Mutations in a minibinder against an XRE-family transcriptional regulator

The target was a bacterial transcriptional regulator of the XRE family.

Target sequence: MSKKFKIKNNKSSKRYRSEAFAAIHETAQGLYEVGAIDKQTMREFDESCLTPIEEISPERIKEIRERENVSQPVFARHLNVSKNLVSDWERGVKKPGGPALKLLNLVEKKGLNAIS

Starting binder: SKEEDRKRIFELIDKLDEIEKKFKKNGKLELAKVIKKLVKRQRFIFTNYISDDYREQANLIELIVEILEKQ

Here is the predicted structure of the unmutated complex.
């Protein structure tokens, strides 16, 4: 999913808090891949080493879409999610998951063309 | 203090270096490769850059040490 929506940043769509946190995270990832740490422990390194992604309100999601002049189905297609999920986000029934939240932040700052 | 936390980071990096050598000697080459990469990169970073987050960074490196000591 995320590799088809490549972000212009060169670090695999991840934003690290610093180079030191990136080096720590890279090592934790290597240990996870060889089975030395479990998924929950890897998640703890994710939370500690990555810049937190701020949540976007339902109203803000709708504003982003309307600014780009697209319908919910078209917006969903660009984000590689269902149209019903976009509707749920805009109604506040569901919150965007991590990958979708990253794309929404990118679209907010750089426009829909950044992910097209 | 910041200076104490920075010193603790280098002590932890030295521990990782010792663990890498132990794993290499015991035939755990894939784990040793991962640790060697960490030691090299972390020593470079902490030698050449100042951080405001040494306490947290030391705690994370210590968690890695603790995990590896159980291997």
């Amino acid at each position: 999913m995320s590799k088809k929506f490549k972000i212009k940043n060169n670090k695999s769509s991840k934003r690290y808090r610093s180079e030191a946190f990136a080096a720590i995270h890279e090592t934790a990832q290597g240990l996870y891949e060889v089975g030395a740490i479990d998924k929950q422990t890897m998640r703890e390194f994710d939370e500690s080493c990555l810049t937190p992604i701020e949540e976007i309100s339902p109203e803000r999601i709708k504003e982003i879409r309307e600014r780009e002049n697209v319908s919910q189905p078209v917006f969903a297609r660009h984000l590689n999610v269902s149209k019903n999920l976009v509707s749920d986000w805009e109604r506040g029934v569901k919150k965007p998951g991590g990958p979708a939240l990253k794309l929404l932040n990118l679209v907010e700052k750089k426009g829909l063309n950044a992910i097209s | 203090s910041k200076e104490e936390d920075r010193k603790r980071i280098f002590e932890l990096i030295d521990k990782l270096d010792e663990i890498e050598k132990k794993f290499k000697k015991n035939g755990k080459l894939e784990l040793a490769k991962v640790i060697k990469k960490l030691v090299k990169r972390q020593r470079f970073i902490f030698t050449n850059y100042i951080s405001d987050d040494y306490r947290e960074q030391a705690n994370l490196i210590e968690l890695i040490v603790e995990i590896l000591e159980k291997q």

All structures and changes in binding described here were predicted by computation, not measured.

Step 1. Q42D/L60V changed binder Gln42, which grazed target Ala20, Ala23 and Ile24 from helix 2, and Leu60, which packed on target Phe21, Ile24, Phe45 and Ser48 from helix 3. Predicted binding fell sharply, and the parent was kept. Asp42 hydrogen-bonded to target Thr27, but Val60 no longer reached Phe21, and binder Arg41 lost its salt bridge to target Glu19. A shorter side chain and a charge beside nonpolar surface may both have hurt.

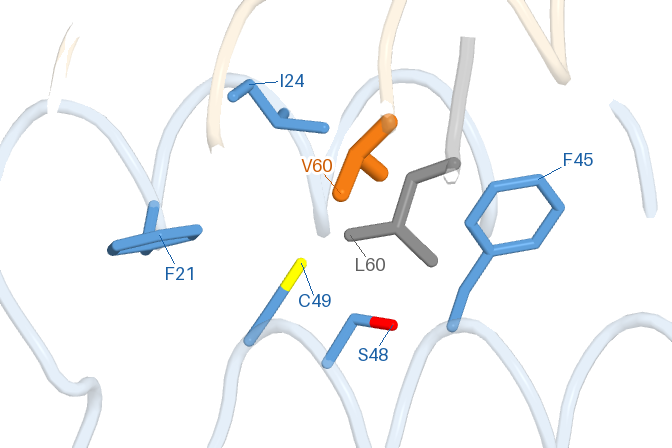
L60V with target Phe21, Ile24, Phe45 and Ser48; close-ups show the old side chain in gray, the new in orange and target residues in blue. These views use one predicted model apiece and draw its polar contacts as dashes; the text counts only contacts that most of the models share.

Step 2. L31Y/L68F replaced binder Leu31, in helix 2, and Leu68, in helix 3. The first brushed the target's Leu31, Val34 and Ala36, and the second packed on the target's Leu31. The predictions suggested that the variant might well bind less tightly than the parent, and it was dropped. Tyr31 packed on target Val34 and Ala36, and Phe68 kept the leucine's partner, so the contacts did not explain the loss.

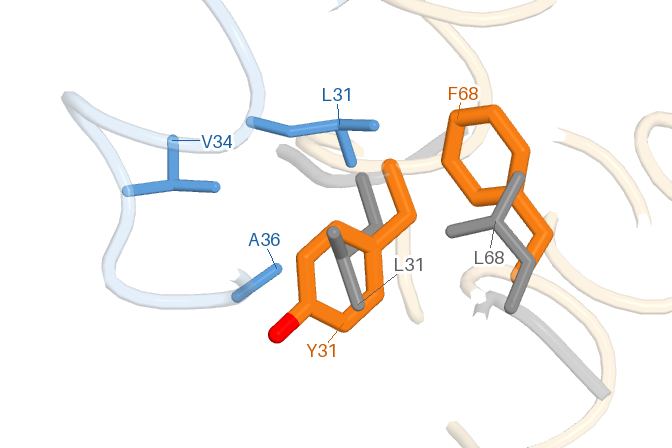
L31Y/L68F beside target Leu31, Val34 and Ala36.

Step 3. D53H/I67L altered binder loop residue Asp53, which formed a salt bridge with target Arg17 and packed on Phe21, and helix 3 residue Ile67, which rested on target Ile37. Carrying both, the design was probably a weaker binder in the model, so the parent stayed. His53 kept Phe21 without the salt bridge, and Leu67 still met Ile37. The missing charge or the different branching at 67 could have been responsible.

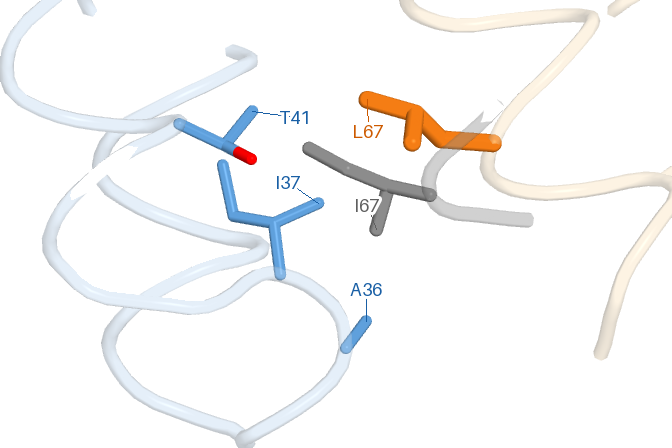
I67L with target Ala36, Ile37 and Thr41.

Step 4. E56F/I64V changed two helix 3 residues. Binder Glu56 paired with target Arg17 and packed on Phe21, while Ile64 lay against target Thr27 and Phe45. Computed binding strength shrank greatly, and the variant was discarded. Phe56 packed on Arg17, Phe21 and Ser48 but could form no salt bridge. Val64 lost Thr27, and binder Leu60 lost Phe45, suggesting looser packing along the helix.

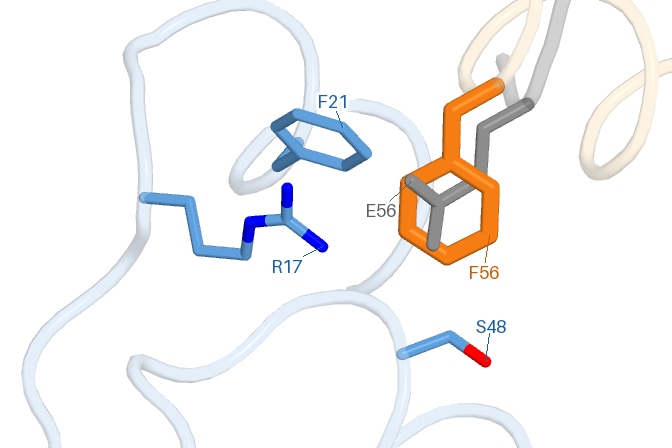
E56F with target Arg17, Phe21 and Ser48.

Step 5. Q42L/Q57E replaced the lightly engaged binder Gln42 and helix 3 residue Gln57, which packed on target Phe21 and Ile24. The variant was predicted to bind about as tightly as the parent, which was retained. Leu42 only grazed target Ala23. Glu57 gave up Ile24 but formed a salt bridge with target Lys94. Binder Tyr49 and Ser51 gained hydrogen bonds to target Ser18 and Asp88, respectively, while binder Arg41 lost target Glu19. The gains and losses may have cancelled.

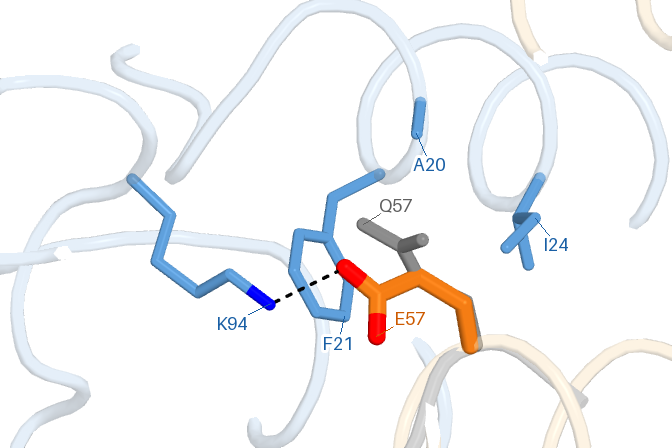
Q57E with target Ala20, Phe21, Ile24 and Lys94, the old binder laid onto the new pose.

Step 6. Q57I/I64W changed binder Gln57, on target Phe21 and Ile24, and Ile64, on target Thr27 and Phe45. The result was probably a far weaker binder by prediction, and it was set aside. No reliable bound arrangement emerged, so contacts could not be assigned. Tryptophan may have been too bulky for the space at 64, although Ile57 could also have contributed.

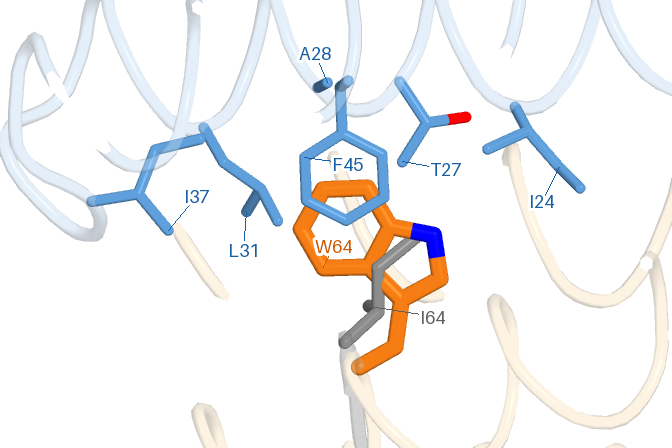
I64W among target Ile24, Thr27, Ala28, Leu31, Ile37 and Phe45.

Step 7. L38Q/D53H replaced binder Leu38, which packed on target Thr27 from helix 2, and Asp53, which contacted target Arg17 and Phe21. Predicted binding grew stronger, and this variant became the parent. Gln38 packed on target Glu26 and Thr27 and hydrogen-bonded to Thr27, plausibly because an amide suits a threonine hydroxyl better than leucine does. His53 again kept only Phe21. The Asp53 salt bridge was thus dispensable here, though neither mutation was tested alone.

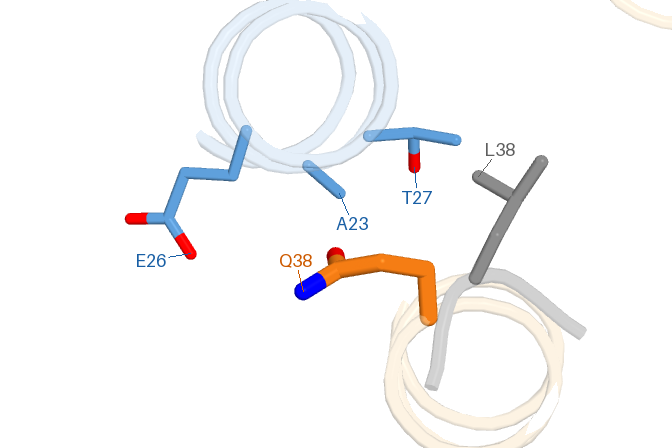
L38Q with target Ala23, Glu26 and Thr27.

Step 8. Q38D/L60V changed the new binder Gln38, on target Glu26 and Thr27, and Leu60, on target Phe21, Ile24, Phe45 and Ser48. In the model, the variant appeared to bind far less tightly than the parent, and it was rejected. Asp38 still hydrogen-bonded to Thr27 but put a negative charge close to Glu26, which was likely repulsive. As in step 1, Val60 lost Phe21 and binder Arg41 lost its bridge to target Glu19.

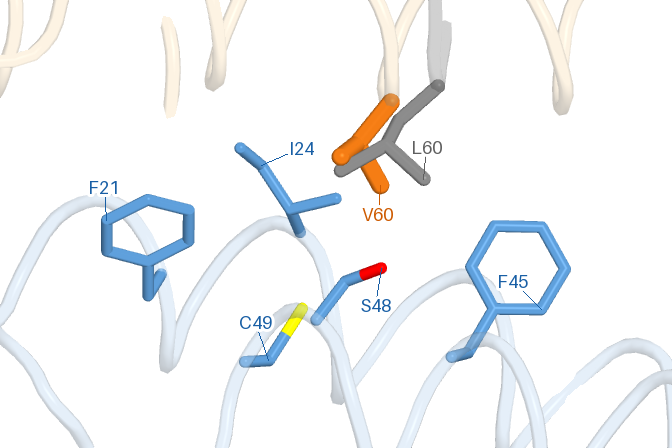
L60V with target Phe21, Ile24, Phe45, Ser48 and Cys49.

Step 9. L60R/I64F replaced binder Leu60 and Ile64, which shared target Phe45 and also covered Phe21 and Thr27, respectively. With these mutations the design was expected to be a weaker binder, and the parent stood. Phe64 spread over target Ile24, Thr27, Ala28, Leu31 and Phe45, but Arg60 lost Phe21 and Ser48, and binder Val34 lost target Leu31. The ring's wider reach may have displaced neighbors, or failed to offset a charge on a hydrophobic patch.

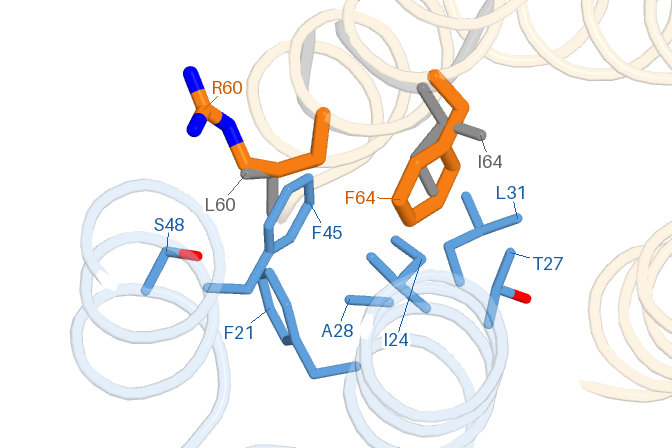
L60R/I64F with target Phe21, Ile24, Thr27, Ala28, Leu31, Phe45 and Ser48.

Step 10. E56R/L60Y changed binder Glu56, the partner of target Arg17, and Leu60, which sat on the patch around target Phe21 and Phe45. Modelled binding weakened drastically, and neither mutation was kept. The complex could not be placed with confidence. Possible causes were repulsion between Arg56 and target Arg17 and a tyrosine too large for the leucine's site.

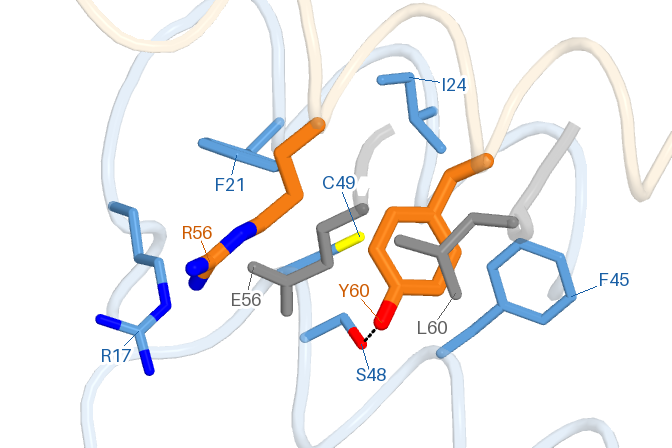
E56R/L60Y with target Arg17, Phe21, Ile24, Phe45 and Ser48.

Step 11. Y49W/L60Q altered binder loop residue Tyr49, which brushed target Glu19, and Leu60, which spanned target Phe21, Ile24, Phe45 and Ser48. The variant seemed likely, by computation, to bind less tightly, leaving the parent in place. Trp49 made no lasting contact with the target. Gln60 kept Phe21 and Ile24 and hydrogen-bonded to Ser48, but lost Phe45. That polar bond was probably a poor trade for hydrophobic packing.

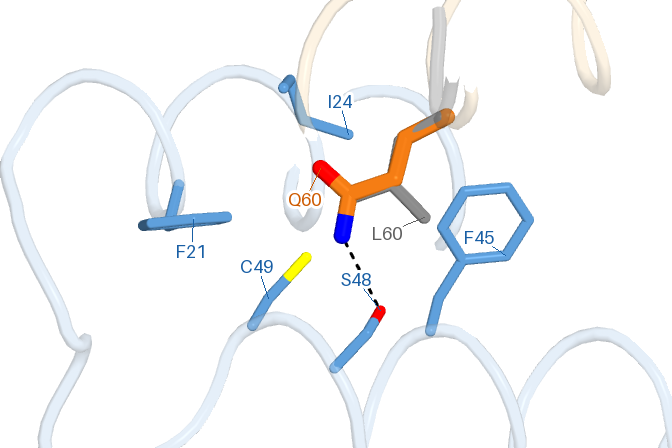
L60Q with target Phe21, Ile24, Phe45 and Ser48.

Step 12. I45H/I64T replaced binder Ile45, which packed on target Glu19 and Ala20 from helix 2, and Ile64, on target Thr27 and Phe45. The model made this a probably weaker binder, and it was not taken forward. His45 kept only Glu19, and Thr64 made just glancing contact with target Thr27, Leu31 and Phe45. Binder Gln42 also lost a hydrogen bond to Thr27 that it had in the parent. Both polar replacements seemed to cover the surface less well.

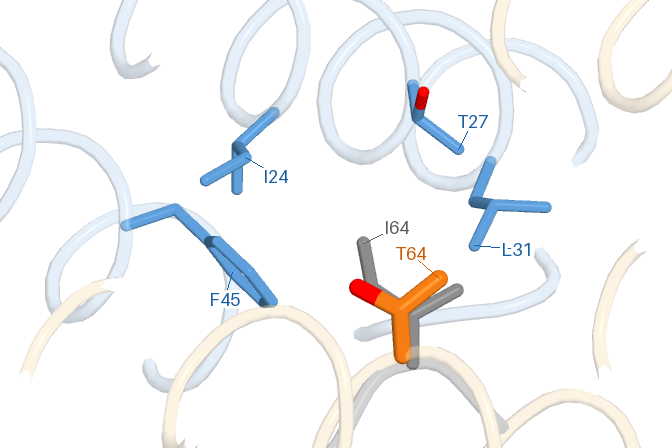
I64T with target Ile24, Thr27, Leu31 and Phe45.

Step 13. I45V/E56S shortened binder Ile45, on target Glu19 and Ala20, and Glu56, on target Arg17 and Phe21. Predicted binding strength held about level, and the parent was unchanged. Val45 kept both of isoleucine's partners, while Ser56 lost the salt bridge and only skimmed Phe21. Either that bridge mattered little or valine made up for it.

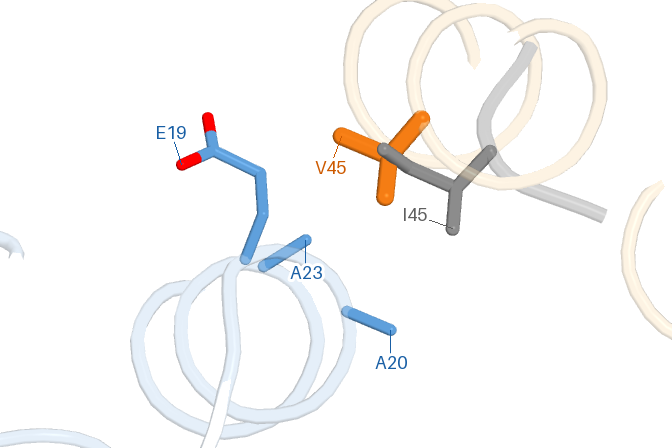
I45V with target Glu19, Ala20 and Ala23.

Step 14. Q42L/I45V changed binder Gln42, now hydrogen-bonded to target Thr27, and Ile45, on target Glu19 and Ala20. The predictions indicated that the variant might well bind more tightly, and it became the parent. Leu42 packed on target Ala23 and Ile24, Val45 added Ala23 to its contacts, and binder Gln38 gained a hydrogen bond to the Thr27 backbone. The two nonpolar side chains probably fitted this alanine-rich stretch more closely. Each had appeared earlier in a neutral pair, so the gain may have depended on their combination.

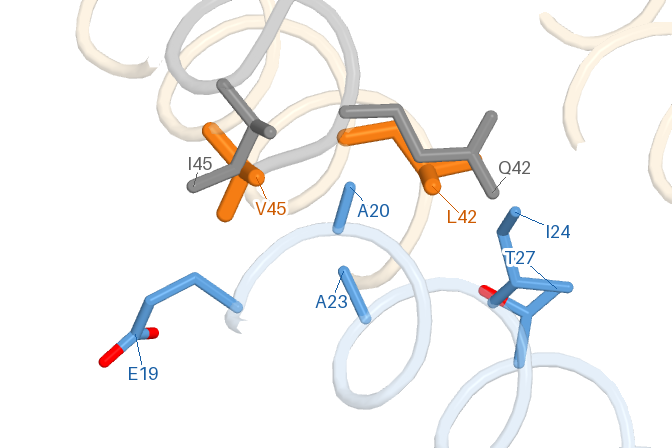
Q42L/I45V with target Glu19, Ala20, Ala23, Ile24 and Thr27.

Step 15. E30Y/E56S replaced binder Glu30, which packed on the target's Val34 from helix 2, and Glu56, on target Arg17 and Phe21. The design carrying them was probably a weaker binder in the computation, and the parent was kept. Tyr30 found no partner beyond Val34, and Ser56 again lost the salt bridge. That loss may have gone uncompensated this time, but given step 13, Tyr30 could equally have been the cause.

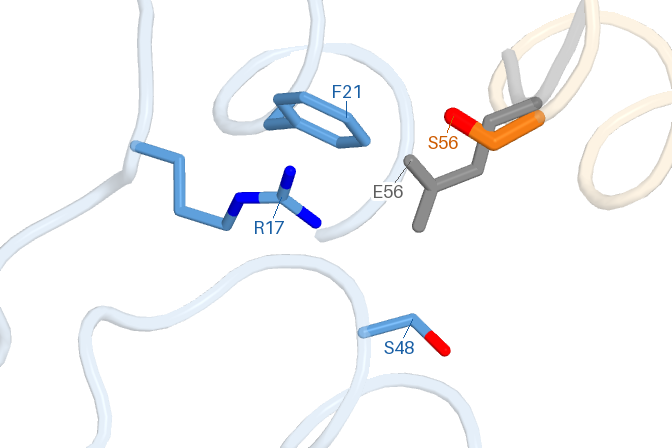
E56S with target Arg17, Phe21 and Ser48.

Step 16. L60F/I61L changed binder Leu60, on target Phe21, Ile24, Phe45 and Ser48, and its helix 3 neighbor Ile61, on target Ile24. Expected binding strength declined, and the variant was dropped. Leu61 kept Ile24, but Phe60 retained only Phe45 and Ser48. The rigid ring apparently could not span the patch as leucine did.

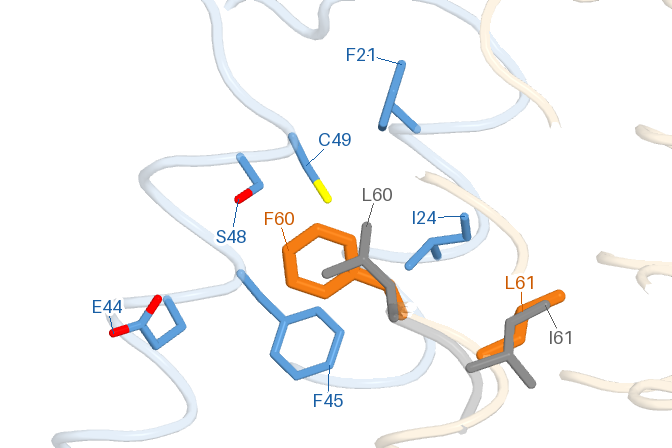
L60F/I61L with target Phe21, Ile24, Glu44, Phe45 and Ser48.

The best design came from step 14 and carried L38Q/Q42L/I45V/D53H. It was predicted to bind far more strongly than the starting binder, with a confidently modelled interface.

Final binder: SKEEDRKRIFELIDKLDEIEKKFKKNGKLELAKVIKKQVKRLRFVFTNYISDHYREQANLIELIVEILEKQ

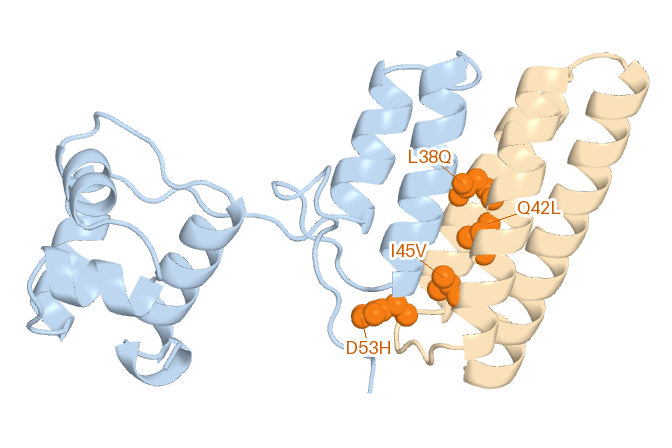
The whole final complex, with the target in pale blue, the binder in pale orange and side chains that differ from the start as orange spheres.

For this target, the predictions favored medium-sized aliphatic side chains on binder helix 3, with Leu60 spanning target Phe21, Ile24 and Phe45, and Ile64 on target Thr27 and Phe45. Every variant that changed either position fared worse, though each also carried a second mutation. Binder Ile61, Leu63, Ile67 and Leu68 extended this hydrophobic face.

On helix 2, they favored a neutral hydrogen-bonding Gln38 at target Thr27 and the nonpolar pair Leu42 and Val45 over target Ala20, Ala23 and Ile24. Charge pairs flanked the packing: binder Arg41 with target Glu19 and Glu26, and binder Glu56 with target Arg17, although the evidence for needing Glu56 was mixed. Position 53 tolerated histidine against target Phe21.

The predictions argued against acidic residues at binder positions 38 and 42, a positive charge facing target Arg17, and smaller, polar or aromatic replacements at 60 and 64.